# Side-chain choices for a nanobody against a Pseudonocardia STAS domain protein

An arginine in a loop was the most distinctive residue of this site on the target, a STAS domain-containing protein from Pseudonocardia. Arginine offers a binder both a positive charge and a long stalk to lean against.

Target sequence: MTLAESAPMGIAVPAAGFYTITLRGSLDRVVGARLLRLVDARLQMAAYGHAVTRHVLLDVGGLDAVDPGGEAALRHAAHACDRRGITLDLVGAAAVGPHLGIGARQALARYRSFPDVPTAVAALTD

Starting nanobody (VHH): EVQLLESGGGEVQPGGSLRLSCAASGFTFSEARMSWYRQAPGKQREWVSEIFPSGSTVYAESVKGRFTISRDNAKNTLYLQMSSLRAEDTAVYYCAKPDGRNSWLAIKHWGQGTLVTVKP

Numbering runs sequentially along each chain, with no antibody scheme. All structures and binding outcomes here were computed, and none was measured.

In the starting model, that arginine, target Arg112, lay near binder residues Arg33, Trp47 and Glu50. The nanobody met the site through both its framework and its CDR loops. Each mutant was built on the best design so far, the incumbent, and compared with it.

## 1. Trp104Tyr + Leu105Ser

Next to the incumbent, the Trp104Tyr + Leu105Ser mutant was predicted to bind worse. In CDR3, Trp104 had rested against target Arg110 and Tyr111, and Leu105 against target Ala78 and His79. Both substitutions removed nonpolar surface, but the mutant could not be placed reliably, and neither could be blamed alone.

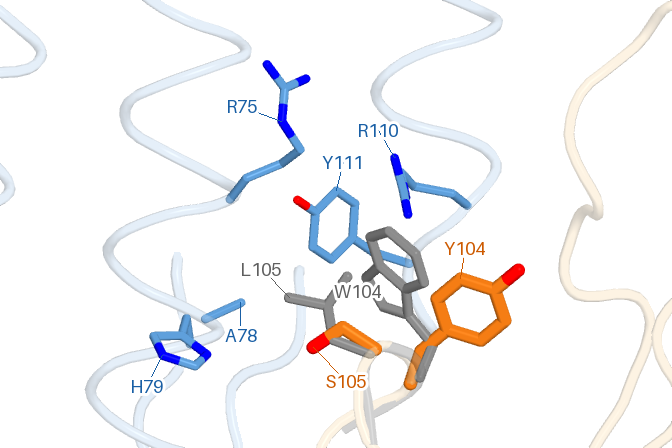
Trp104Tyr + Leu105Ser, with old side chains in gray, new ones in orange, and target residues including Ala78, His79, Arg110 and Tyr111 in blue. These views use one predicted model apiece and draw its polar contacts as dashes; only those that persist from model to model count as bonds in the text.

## 2. Leu105Asn

For Leu105Asn, the computed call was worse binding. Asparagine is close to leucine in size but polar, so it probably suited the helical patch at target Ala78 and His79 less well. There was no dependable pose to confirm this.

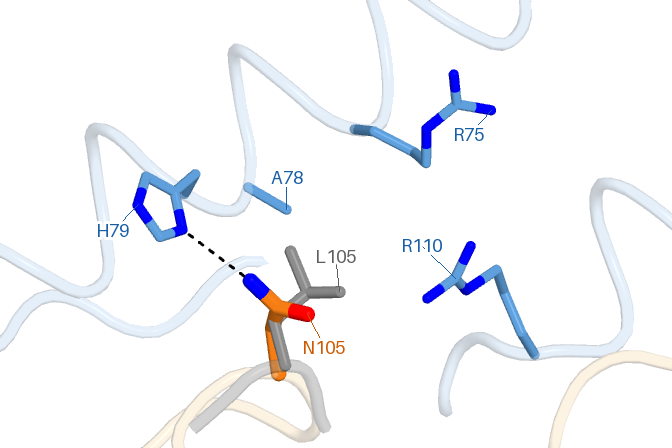
Leu105Asn beside target Arg75, Ala78, His79 and Arg110.

## 3. Glu50Tyr

The Glu50Tyr substitution seemed to hurt predicted binding badly. Glu50 in CDR2 had lain against target Arg112 and formed a salt bridge with it. The mutant's placement was uncertain, but a bulky, neutral ring cannot supply that charge pairing, which likely explained the loss.

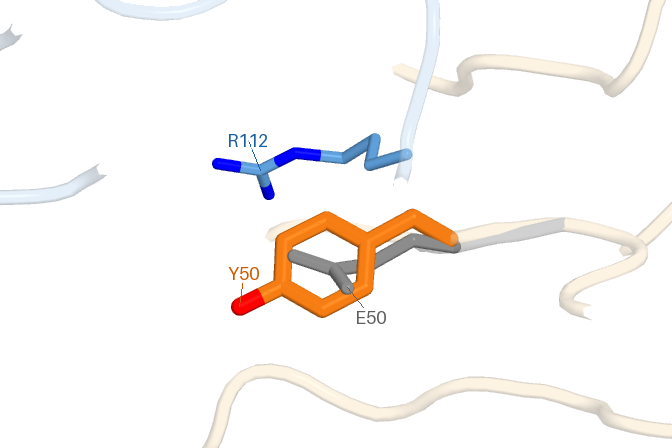
Glu50Tyr laid onto the earlier design's pose, with target Arg112.

## 4. Pro53Arg

The binder bearing Pro53Arg was modelled to engage the target far more tightly, and it became the incumbent. Pro53 in CDR2 had made no consistent contact, while arginine just reached target Asp126. Attraction to this acidic residue may have helped, as may freeing the backbone from proline, though so faint a contact did not fully explain the gain.

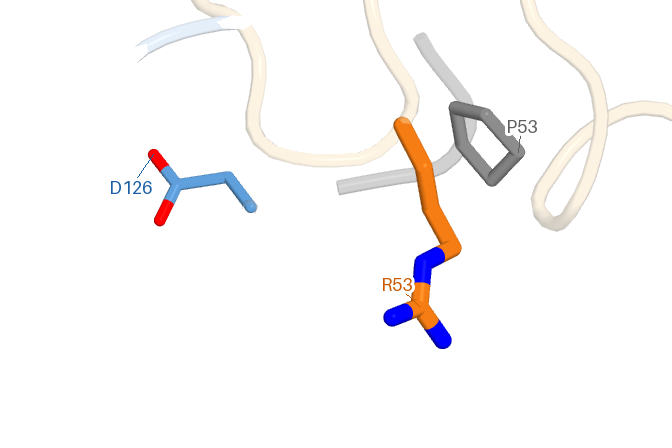
Pro53Arg with target Asp126.

## 5. Phe52Glu + Arg101His

For this binder, Phe52Glu + Arg101His hindered predicted binding. Phe52 in CDR2 had covered target Phe114, Ala123 and Leu124, whereas glutamate found no lasting partner, and binder Glu50 also stopped packing against target Arg112.

In CDR3, Arg101 had only skimmed target residues 85 to 87. His101 sat against target Gly85 and made a backbone hydrogen bond to Asp82, while binder Asn102 gained hydrogen bonds to target Asp82 and Leu88. The lost hydrophobic packing apparently outweighed these additions.

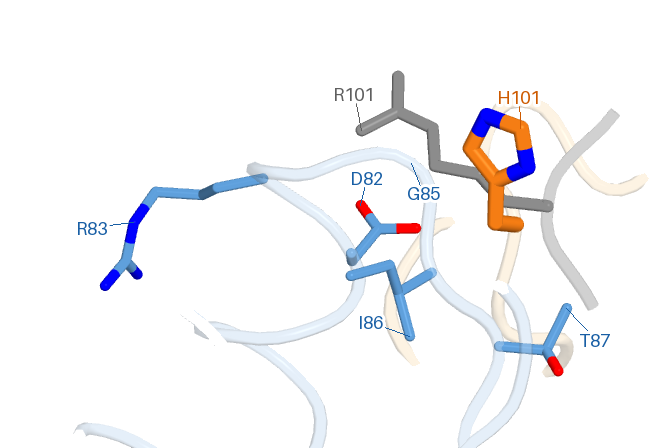
Arg101His among target Asp82, Gly85, Ile86 and Thr87.

## 6. Phe52Tyr

Once edited by Phe52Tyr, the binder was expected to bind far less strongly. Tyrosine adds only a hydroxyl, which may have been crowded or left without a partner near target Phe114, Ala123 and Leu124. The mutant gave no trustworthy pose to check this against.

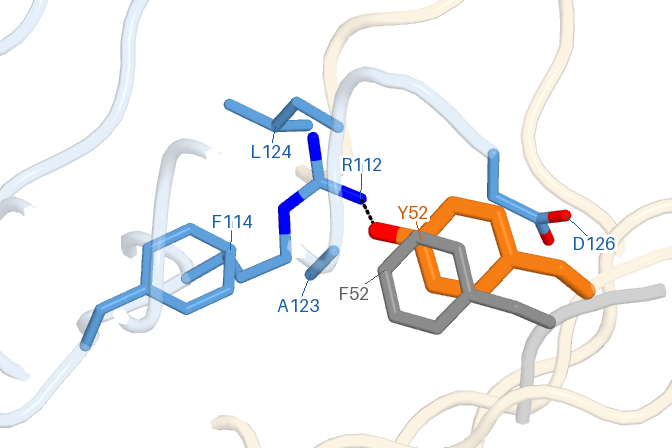
Phe52Tyr near target Arg112, Phe114, Ala123 and Leu124.

## 7. Asn102Ser + Ala106Gly

Compared with the incumbent, the Asn102Ser + Ala106Gly mutant was predicted to bind better, and both CDR3 substitutions were kept. Asn102 had merely brushed target Thr87. Ser102 hydrogen-bonded to the backbone of target Leu88 and settled against Arg112, with which it shared a backbone-to-backbone hydrogen bond.

Binder position 106 grazed target Asp82 before and after, and binder Trp104 lost its packing against target Tyr111. The small serine plausibly let the loop sit closer, but its effect was not separated from the glycine's.

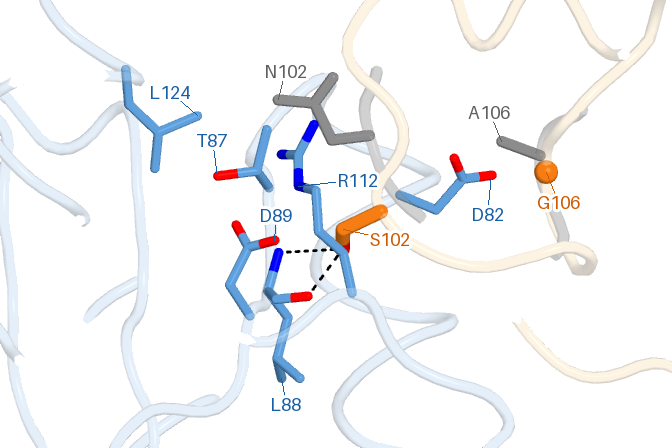
Asn102Ser + Ala106Gly with target Asp82, Thr87, Leu88 and Arg112.

## 8. Leu105Gly + Gly106Val

On Leu105Gly + Gly106Val, the model's verdict was far worse binding. Glycine removed the binder side chain that had met target Ala78 and His79, while valine put a branched residue near target Asp82. With no reliable pose, lost packing and a distorted loop both remained possible causes.

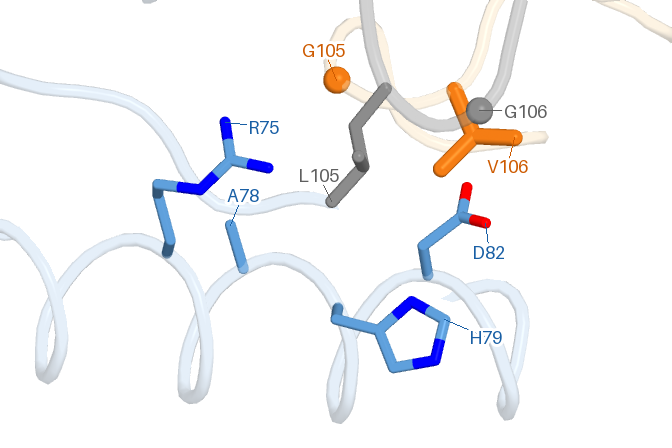
Leu105Gly + Gly106Val laid onto the earlier design's pose, with target Ala78, His79 and Asp82.

## 9. Arg33His + Ser103Arg

The Arg33His + Ser103Arg pair appeared to hurt modelled binding severely. Arg33 in CDR1 had sat near the like-charged target Arg112, and Ser103 in CDR3 had rested on target Tyr111. A long, positive side chain at 103 may have fitted poorly near the target's arginines, but the pose was unresolved and histidine could also have contributed.

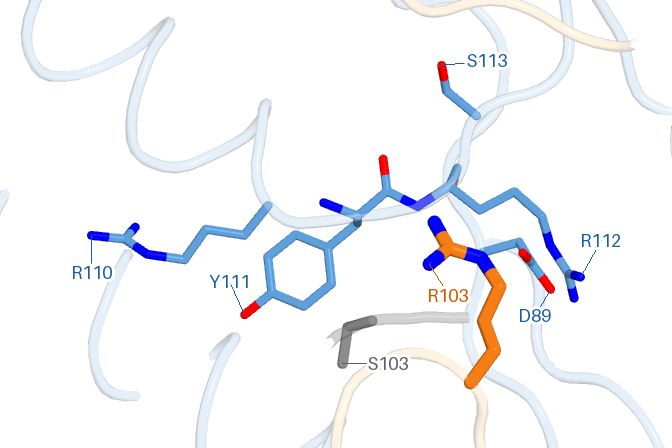
Ser103Arg laid onto the earlier design's pose, with target Asp89, Arg110, Tyr111 and Arg112.

## 10. Arg53Tyr

The binder carrying Arg53Tyr was predicted to engage the target far less tightly than the incumbent. Tyrosine actually made more contact than arginine had, packing against target Asp126 and hydrogen-bonding to its backbone. Contacts therefore did not explain the result, though the missing positive charge might.

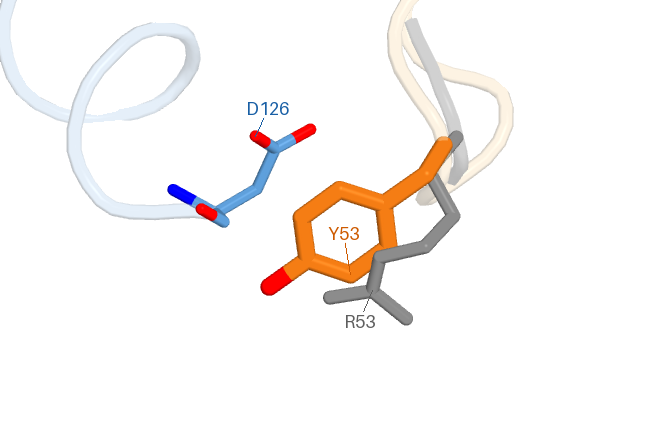
Arg53Tyr with target Asp126.

## 11. Phe52Leu

In this nanobody, Phe52Leu greatly hindered computed binding. The incumbent's ring spanned target Phe114 and Ala123, whereas leucine reached only Ala123. Hydrophobic character alone seemed insufficient without the ring's shape and reach.

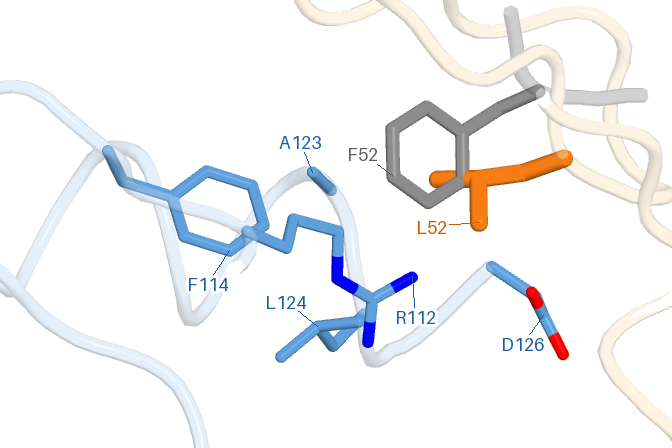
Phe52Leu near target Arg112, Phe114, Ala123 and Leu124.

## 12. Arg33Gly

With Arg33Gly, the binder was expected to bind more strongly, and this mutant became the incumbent. Arg33 had held a positive charge close to target Arg112, while glycine made no persistent contact. The gain probably came from removing repulsion.

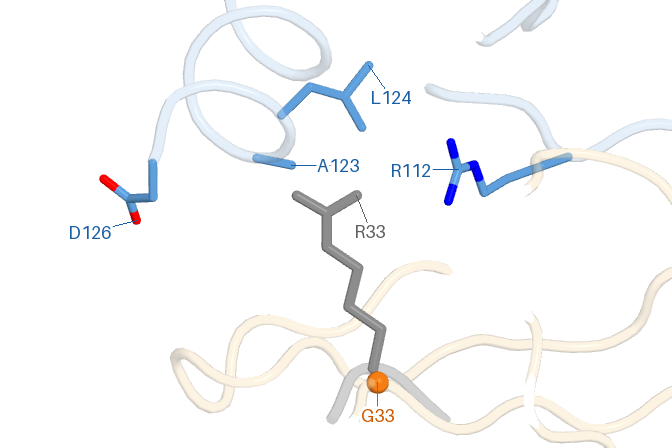
Arg33Gly with target Arg112, Ala123, Leu124 and Asp126.

## 13. Phe52Val + Ser54Asp

Set against the incumbent, the Phe52Val + Ser54Asp mutant was predicted to bind far worse. By now binder Phe52 touched target Arg112 as well as Phe114 and Ala123, while Ser54 had no regular partner. Valine may have been too short, or aspartate repelled by target Asp126, but no convincing pose emerged to distinguish these.

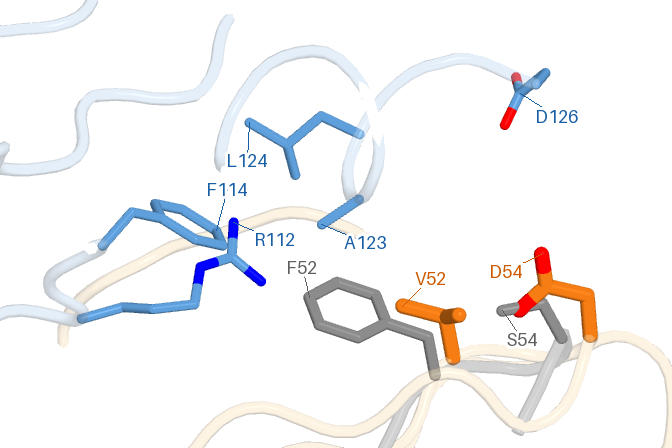
Phe52Val + Ser54Asp near target Arg112, Phe114, Ala123 and Asp126.

## 14. Phe52Ile + Arg101Gln

For Phe52Ile + Arg101Gln, the computed call was far worse binding. Isoleucine touched target Phe114 and Leu124 but gave up Arg112 and Ala123. Binder Arg101 formed a salt bridge with target Asp82 in the incumbent, and glutamine kept only the packing.

Binder Ser54 and Ser56 picked up contacts with target Ala123, but Ser102 lost its backbone bond to target Arg112 and Ser103 came off target Tyr111. Either substitution could have driven this shift.

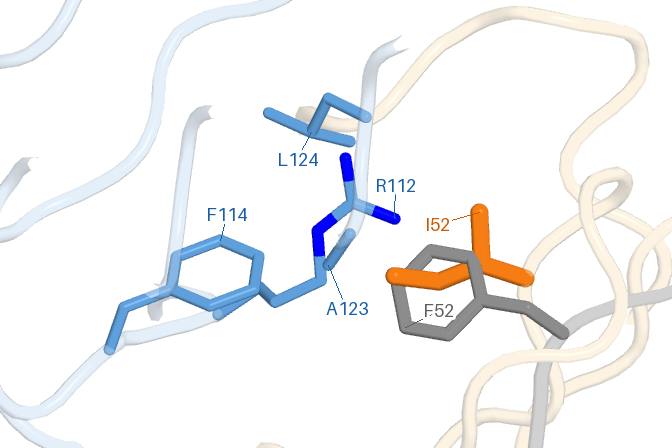
Phe52Ile with target Arg112, Phe114, Ala123 and Leu124.

## 15. Arg101Leu

The Arg101Leu substitution seemed to hurt predicted binding. Leucine still lay against target Asp82 but could not form the salt bridge. A new backbone hydrogen bond from binder Gly100 to target Arg112 apparently did not make up for it.

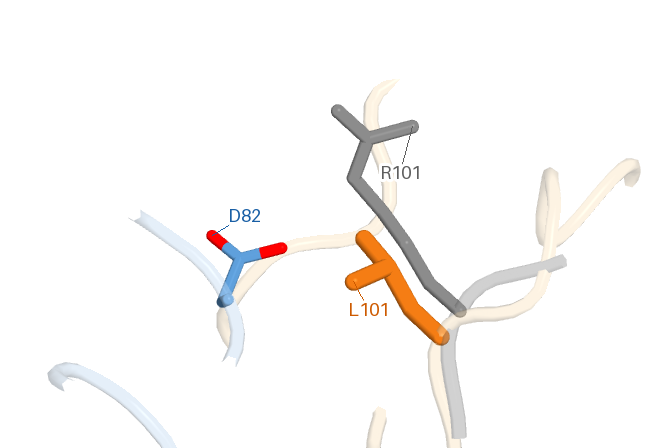
Arg101Leu with target Asp82.

## 16. Val58Gln + Gly100Thr

The binder bearing Val58Gln + Gly100Thr was modelled to hold the target far less tightly than the incumbent. In CDR2, glutamine rested on target Phe114 as valine had. In CDR3, threonine kept a glancing contact with target Thr87 and lost one with Arg112. These small differences did not explain so large a drop, although added polarity at 58 or reduced flexibility at 100 might.

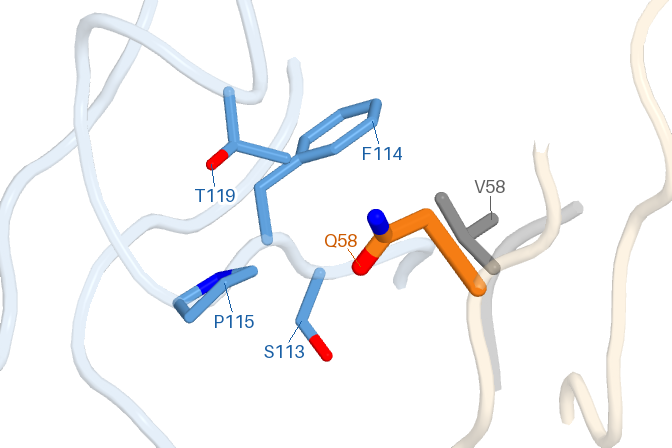
Val58Gln beside target Ser113, Phe114, Pro115 and Thr119.

## 17. Arg53Tyr + Tyr59Arg

For this binder, Arg53Tyr + Tyr59Arg strongly hindered predicted binding. The two CDR2 residues had lightly touched target Asp126 and Ser113, respectively, and the mutant could not be positioned with confidence. Arg53Tyr had been costly alone, and an arginine at 59 did not rescue it.

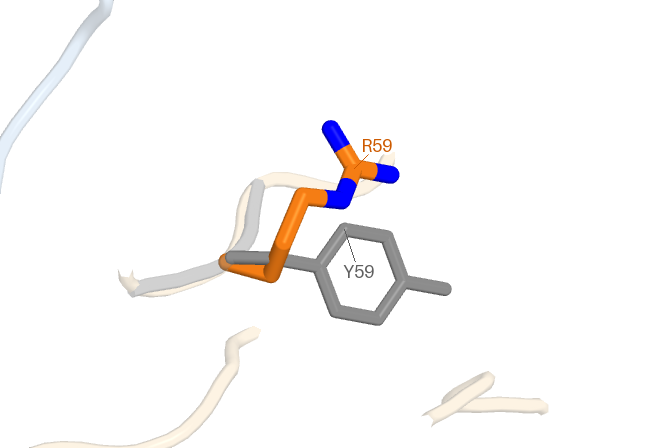
Tyr59Arg laid onto the earlier design's pose, with no target residue close enough to be drawn.

## 18. Phe52Glu + Ser102Gln

Once edited by Phe52Glu + Ser102Gln, the binder was expected to bind far less strongly. Glutamate replaced the ring that had met target Arg112, Phe114 and Ala123, and glutamine may have been too long for serine's place by target Leu88. The pose was uncertain, so the blame could not be divided.

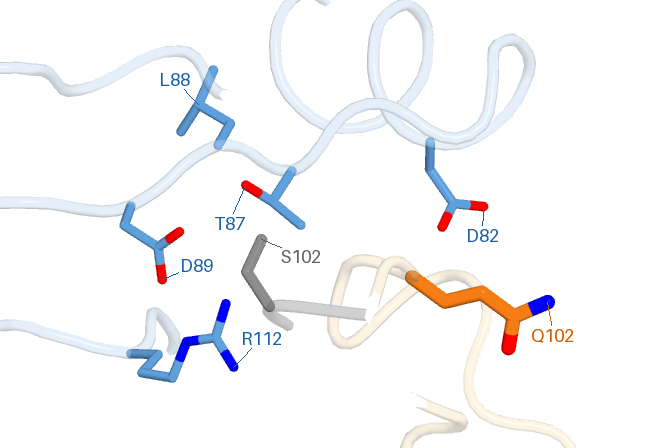
Ser102Gln laid onto the earlier design's pose, with target Thr87, Leu88, Asp89 and Arg112.

## The best design and what the target favored

Mutant 12 ranked best overall. It carried Arg33Gly + Pro53Arg + Asn102Ser + Ala106Gly, had a confidently modelled interface, and was predicted to bind far better than the start.

Final sequence: EVQLLESGGGEVQPGGSLRLSCAASGFTFSEAGMSWYRQAPGKQREWVSEIFRSGSTVYAESVKGRFTISRDNAKNTLYLQMSSLRAEDTAVYYCAKPDGRSSWLGIKHWGQGTLVTVKP

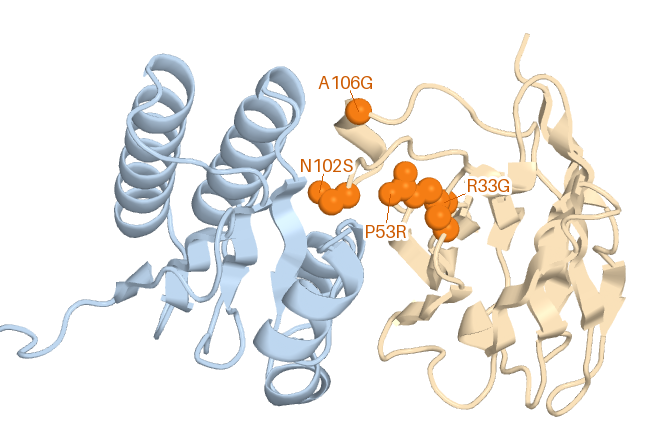
The whole final complex, with the target in pale blue, the binder in pale orange and side chains that differ from the start as orange spheres.

The predictions favored a binder organized around target Arg112. Binder Glu50 paired with its charge, while Trp47, Phe52 and Ser102 packed around it. The framework extended the interface, with Gln44 against target Arg110, Glu46 and the Trp47 backbone at target Ala109, and Glu61 against target Ala94, although these positions were never varied.

At binder position 52, the models preferred phenylalanine to everything tried. Tyrosine and leucine each fared far worse alone, and glutamate, valine and isoleucine lost as parts of double mutants. Leucine was preferred to asparagine at 105. Support for Val58 against target Phe114, a small Ser102 bonded to the target backbone, Ser103 against target Tyr111 and Trp104 against target Arg110 came only from paired substitutions.

Charge preferences were local. The predictions favored arginine at binder positions 53 and 101, facing target Asp126 and Asp82, but glycine over arginine at 33. They argued against placing positive charge beside target Arg112, giving up either salt bridge, or trading the nonpolar contacts for smaller or more polar side chains.